# Reviewing changes to a nanobody against a bacterial thioredoxin

The target was a thioredoxin from Endozoicomonadaceae, a member of a family of small proteins that reduce disulfide bonds.

Target sequence: MSVIELNDYDHFKNIKSQSDWVLLDFWASWCGPCKMMLPILDKVSEAYIGTVTTIKANVDELQPLASEFNIRGVPTLILLHKGNMVDQLVGAHPEKAVHQWLSQHIF

Starting nanobody (VHH): QVQLQESGGGLVQPGGSLRLSCSASGSIFRLLDLGWYRQALGKQRELVANITSGGIIDYIDSVKGRFTISRDNAKNMVYLQMNSLKPEDTAVYFCNAHIRAGPGSGLWYYYWGQGTQVTVSS

Predicted starting complex, target first:
């Protein structure tokens, strides 16, 4: 499984310190569009193995992390580079749009 | 912008009852899905009960038959009646609201209250 589900804030800190690029998905179990994004994130995670570490955070369980990034809605993707927020993608998007969005930052 | 404020927490003996209240600001209350979550010390926040804008209610198994969620759209209030309280119900209880940004939208907004402490002494 290439998408890592965050357990707590310390888990996030460890991943952030070990990875140059982090794709962080904020989601919730009551959010239908979030569930539609799951297979897209699986494919994106597999396509970027070795380059981007893909993680997901449940906003109901990890409120301090969601607050740190000022998350007000789900799904929201956050792209981090060397621990710094580079960009965000708000709302559900098709797989092609997610790939395009990532590639414009990584290349 | 929705702002949520809980009240009604406190200290109660096992077997006792409490009623939590949550007021919501703003004009969109009837459109909100509303819920109560709880977070025990050292644990993740967990859903307790929710009530949709359409009136559909759901509970976690451990509170079924003991807790009742209700809403009053005229007063912008959501309630949690908590009966037969147990020490394991001790937690900070949070009011939650969420709403789809628009018809067919792929985005949901959510809001949290500040929380109210419920302590069931053993």

The site ran from the target's W30 and P33, across its I71–P75 loop, to V90–A92, with a polar flank formed by N7, D60, E61 and Q63. The binder's CDR3 covered the first region, hydrogen bonding backbone to backbone with the target's R72, V74 and A92. Its framework residues Y37, Q44, R45 and W112 met the flank.

All structures and binding outcomes here were computed, not measured. Numbering is sequential along each chain rather than by an antibody scheme. Every change was made to the binder, and each step was compared with the baseline, the best design up to that point.

## Step 1: S105L and G106P

In CDR3, S105 only grazed the target's P33, while G106 made a backbone hydrogen bond with the target's A92. With S105L and G106P, the complex was predicted to form about as readily as before, and the baseline stayed. The proline kept the bond and rested against the target's P33 and A92, but the leucine found no lasting contact. Position 106 apparently had room for a ring, though the pair gained nothing from it.

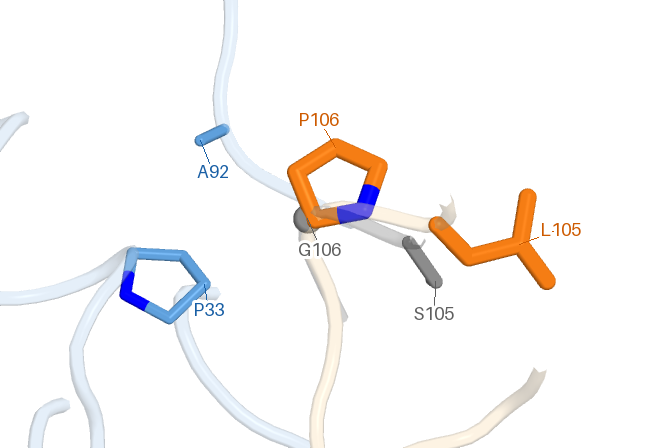
G106P and S105L near the target's P33 and A92, with old side chains in gray, new ones in orange and target residues in blue. Only one of the repeated predictions is pictured each time, with dashes for its possible hydrogen bonds; the discussion ignores those that don't recur across predictions.

## Step 2: Y109D and Y110R

Y109 brushed the target's R72 and G73. Its CDR3 neighbour Y110 lay against the target's W30, V59 and I71–G73, hydrogen bonding to the backbones of I71 and R72. With Y109D and Y110R, predicted binding weakened sharply, and the pair was dropped. The variant could not be placed reliably on the target. A charge in Y110's largely nonpolar surroundings was the likelier cause, although the two changes were not separated.

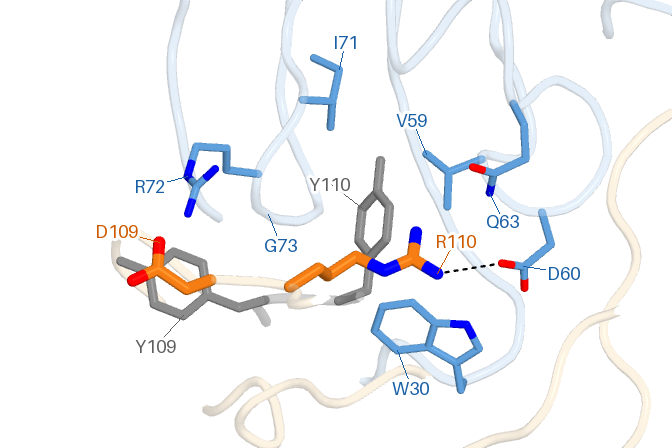
Y109D and Y110R with the target's W30, V59, D60, Q63 and I71–G73.

## Step 3: H98R and L107F

In CDR3, H98 leaned on the target's W30, and L107 covered the target's G73, V74, V90 and G91. Predicted binding went up with H98R and L107F, which became part of the baseline. The arginine stayed against W30, while the phenylalanine kept the leucine's contacts and also reached the target's P75. Arginine can stack on a tryptophan ring, and a flat phenyl group suits a surface left open by glycines, so either change could have supplied the gain.

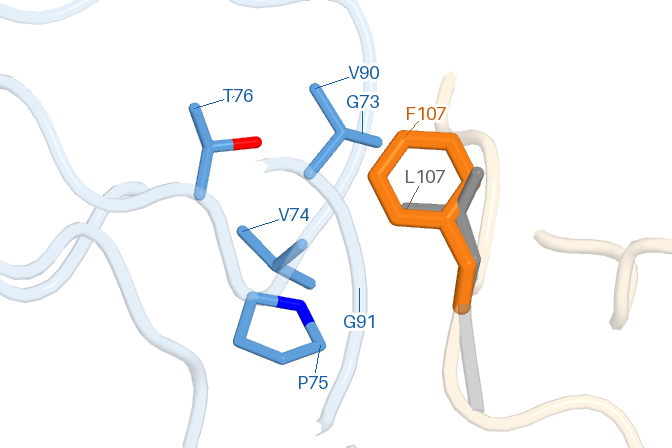
L107F beside the target's G73–T76, V90 and G91.

## Step 4: G106A and W108H

G106 held its backbone bond to the target's A92. W108, also in CDR3, touched the target's W30 and P33 and made a backbone bond with the target's V74. Together, G106A and W108H impaired predicted binding and were not kept. Both new residues retained the same partners and bonds, so the contacts alone did not explain the loss. The smaller, more polar histidine may have covered this nonpolar patch less well than tryptophan.

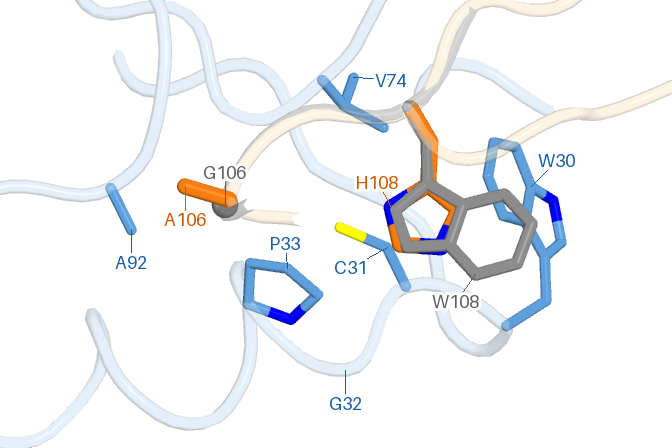
G106A and W108H with the target's W30–P33, V74 and A92.

## Step 5: R98L

The binder's R98 rested on the target's W30. Carrying R98L, the modelled complex appeared far less stable than the baseline, so arginine stayed. No dependable binding arrangement emerged. Since histidine had also served here, a branched, purely nonpolar side chain seemed a poor substitute for a flat, polar one, whether in meeting W30 or in supporting the loop.

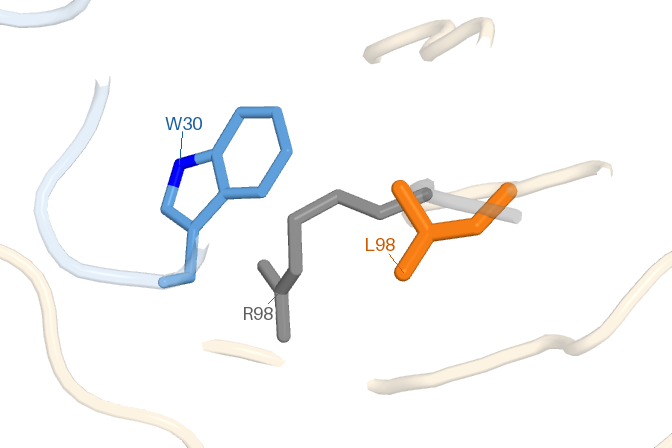
R98L next to the target's W30.

## Step 6: F107D and Y110F

F107 covered the target's G73–P75, V90 and G91, and Y110 sat between the target's W30, V59 and I71–G73. The outcome of F107D with Y110F was a large loss of predicted binding, and neither was adopted. The position of the binder became uncertain. Aspartate put a charge on a nonpolar patch, and phenylalanine lacked the hydroxyl that presumably bonded to the target's I71 backbone. Their separate costs remained unknown.

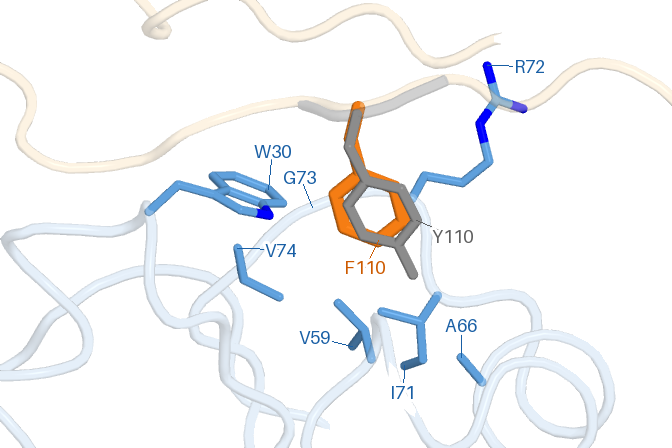
Y110F among the target's W30, V59, A66 and I71–V74.

## Step 7: F107V

F107 spanned the surface from the target's G73–P75 to V90 and G91. With F107V alone, the complex was expected to form less readily, and phenylalanine was retained. Valine still touched the target's G73, V74 and G91 but no longer reached P75 or V90. Elsewhere, the binder's Y109 settled against the target's G73, and its W112 lost touch with the target's D60. Being hydrophobic was apparently not enough at 107, where the side chain also needed reach.

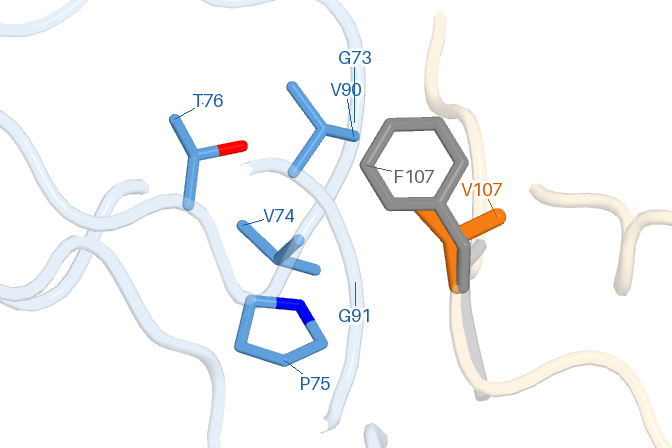
F107V with the target's G73–T76, V90 and G91.

## Step 8: L31R

The binder's L31, in CDR1, had no persistent contact with the target. With L31R, predicted binding improved, and the change joined the baseline. The arginine made no persistent contact either, so the interface offered no explanation. An indirect effect on the binder's loops or surface charge was possible.

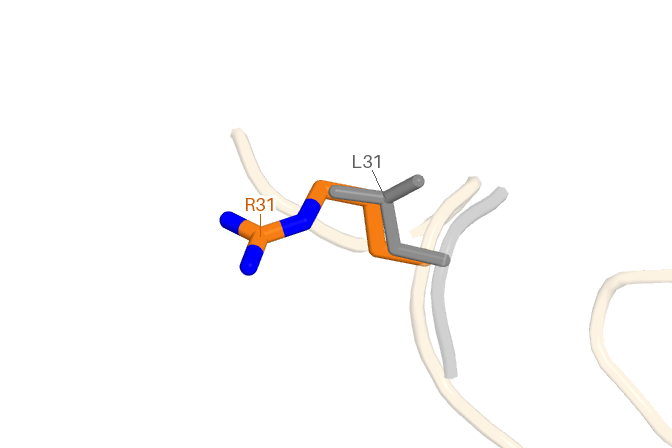
L31R, with no target residue near enough to be drawn.

## Step 9: R98Q and G106S

R98 lay on the target's W30, and G106 bonded to the backbone of the target's A92. Predicted binding stayed roughly put with R98Q and G106S, leaving the baseline unchanged. Glutamine kept the W30 contact, and serine touched the target's P33 and A92 while hydrogen bonding to the A92 backbone. The binder's Y109 gained contact with the target's R72, but its Y37 lost both its contact and its hydrogen bond with the target's D60. Gains and losses may have cancelled, yet position 98 did not seem to require a positive charge.

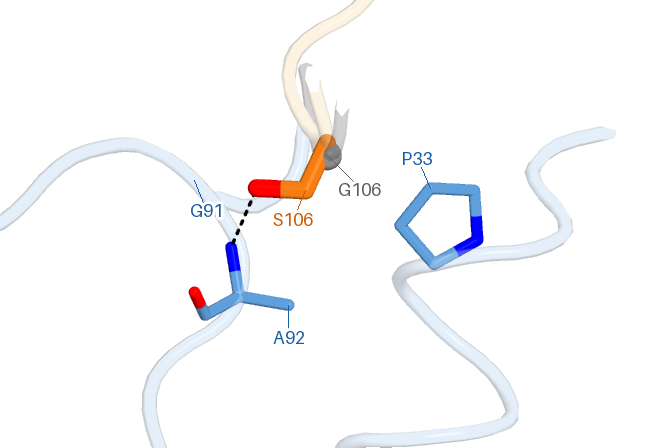
G106S near the target's P33, G91 and A92.

## Step 10: G106P and F107Y

G106 bonded to the target's A92, and F107 lay across the target's G73–P75, V90 and G91. Pairing G106P with F107Y impaired predicted binding, and the pair was set aside. Proline kept the backbone bond and touched A92. Tyrosine gained a hydrogen bond to the target's G73 backbone but lost P75. Because proline had been tolerated in step 1, the tyrosine was the likelier cause, its hydroxyl perhaps shifting the ring off its seat.

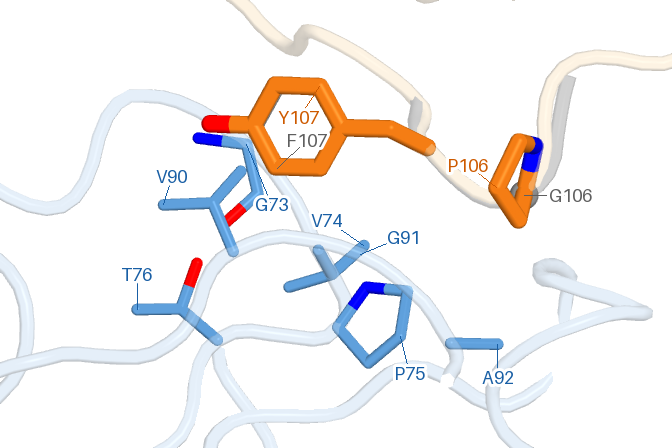
G106P and F107Y with the target's G73–T76 and V90–A92.

## Step 11: R98E and Y110R

Both R98 and Y110 touched the target's W30, and Y110 also met the target's V59 and I71–V74. Carrying R98E and Y110R, the modelled complex appeared far less stable, and the baseline stood. The modelling settled on no convincing arrangement. Y110R had also been part of the loss in step 2 and could have accounted for this one, so little could be concluded about glutamate at 98.

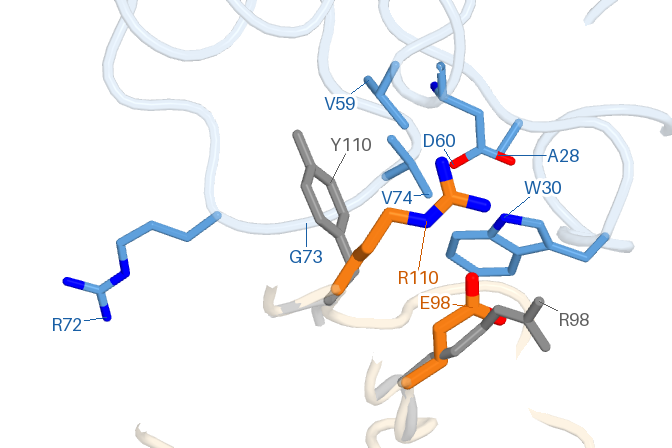
R98E and Y110R laid onto the baseline's pose, with the target's W30, V59, D60 and R72–V74.

## Step 12: F107Q and W108L

These adjacent aromatics covered neighbouring patches of the target, F107 around V74 and V90, and W108 at W30 and P33. The outcome of F107Q with W108L was a steep predicted loss of binding, and both were discarded. There was no trustworthy model from which to read new contacts. Removing both rings probably stripped away much of the loop's nonpolar contact surface.

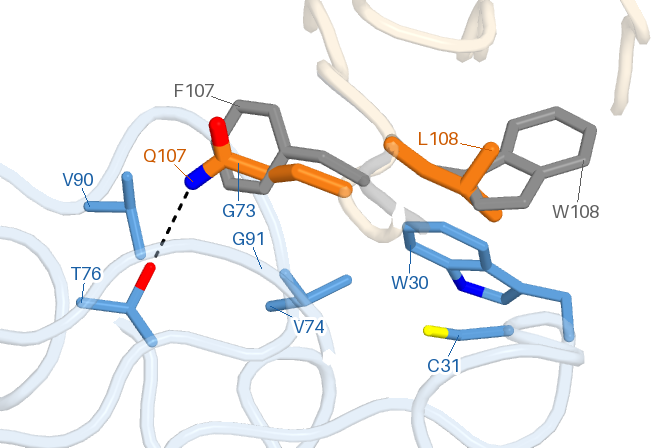
F107Q and W108L with the target's W30, C31, G73, V74, V90 and G91.

## Step 13: F107Y and Y110P

F107 sat over the target's G73–P75, V90 and G91, while Y110 touched the target's W30 and V59 and bonded to its I71 and R72 backbones. With F107Y and Y110P, the complex was predicted to form far less readily, so the baseline held. The binder's placement was again unresolved. Proline has neither an aromatic ring nor a backbone NH, and probably disrupted the pairing with the target's loop, adding to any cost of tyrosine at 107.

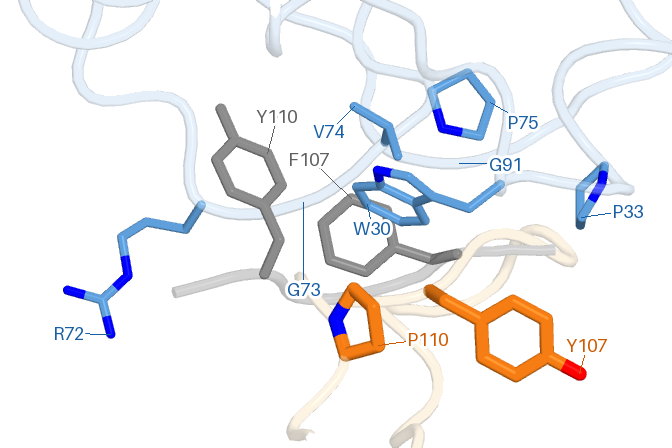
F107Y and Y110P with the target's W30, P33, R72–P75 and G91.

## Step 14: I28D and R100S

The binder's I28, in CDR1, had no lasting target contact, and its R100, in CDR3, only skimmed the target's P33. With I28D and R100S, predicted binding improved, and both entered the baseline. Neither new residue engaged the target steadily, so the gain was unexplained and could not be assigned to either. The pair made the binder more negative, whereas L31R had made it more positive, which argued against a simple net-charge effect.

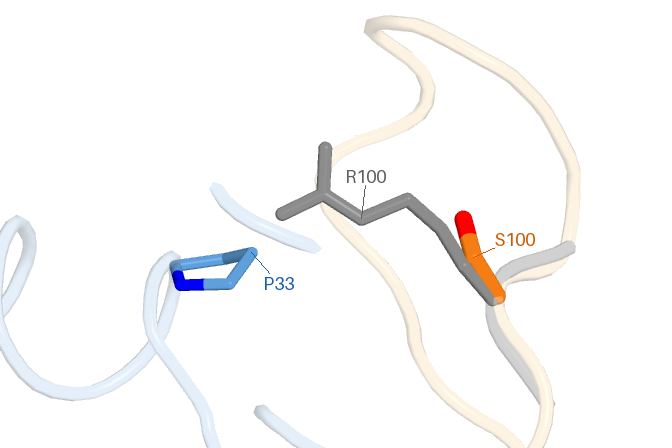
R100S near the target's P33.

## Step 15: G106E and Y110I

G106 bonded to the target's A92, and Y110 nestled among the target's W30, V59 and I71–V74. Predicted binding went down sharply with G106E and Y110I, and they were not carried forward. Glutamate kept the backbone bond and touched A92. Isoleucine retained the target's W30, G73 and V74 and the R72 backbone bond, but lost V59 and I71, including the hydrogen bond to I71. That shortened reach was the likelier cause.

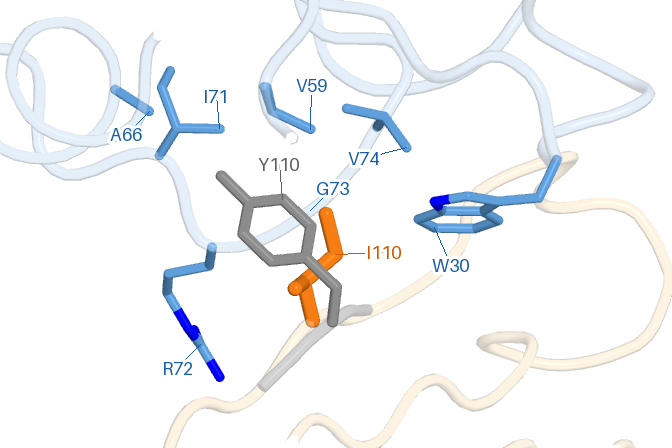
Y110I among the target's W30, V59, A66 and I71–V74.

## Step 16: Y110V

Y110 bridged the target's W30, V59 and I71–V74, with hydrogen bonds to the I71 and R72 backbones. On its own, Y110V severely impaired predicted binding, and tyrosine stayed. Valine kept only the W30 contact and the R72 backbone bond. This isolated change indicated that backbone pairing was insufficient without the tyrosine side chain.

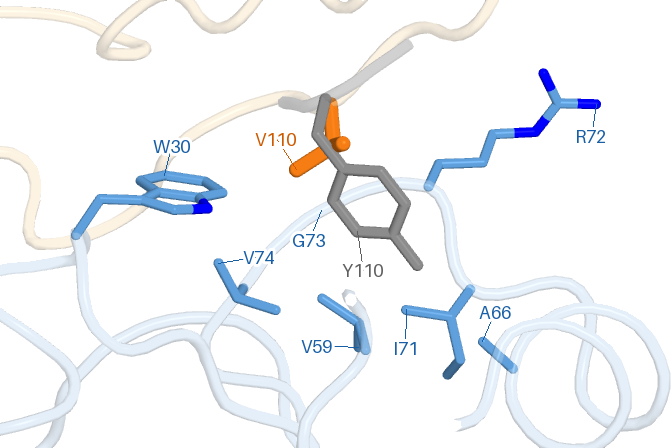
Y110V with the target's W30, V59, A66 and I71–V74.

## The resulting design

The best design came from step 14 and carried I28D, L31R, H98R, R100S and L107F. It was predicted to bind far better than the starting nanobody, and its interface was modelled with confidence.

Final sequence: QVQLQESGGGLVQPGGSLRLSCSASGSDFRRLDLGWYRQALGKQRELVANITSGGIIDYIDSVKGRFTISRDNAKNMVYLQMNSLKPEDTAVYFCNARISAGPGSGFWYYYWGQGTQVTVSS

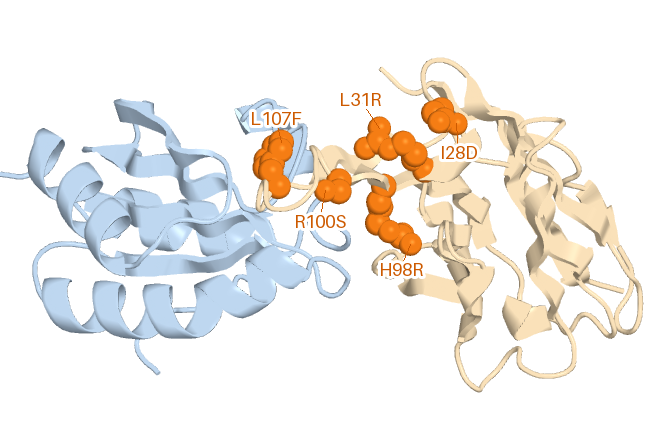
The final complex, with the target in pale blue, the binder in pale orange and side chains that differ from the start as orange spheres.

## What this target wants from a binder

The predictions favored a CDR3 that paired with the target's backbone at R72, V74 and A92 and laid aromatic rings on the surface around those bonds. Tyrosine at binder position 110 reached the target's V59 and I71, and every variant lacking it fared far worse. Phenylalanine at 107 spanned the target's P75 and V90, and tryptophan at 108 covered the target's W30 and P33, though it was never changed alone.

Binder position 98 suited a polar side chain able to lie on the target's W30, such as arginine, histidine or glutamine. Position 106 tolerated proline or serine in paired changes without net benefit. The framework's Y37, Q44, R45 and W112 held the polar flank but were never varied. The gains from L31R and from I28D with R100S suggested that positions outside the interface also deserve attention.

The predictions weighed against leucine at 98, valine at 107 or 110, and, on the evidence of paired changes, polar or charged side chains at 107 and any replacement of W108 or Y110.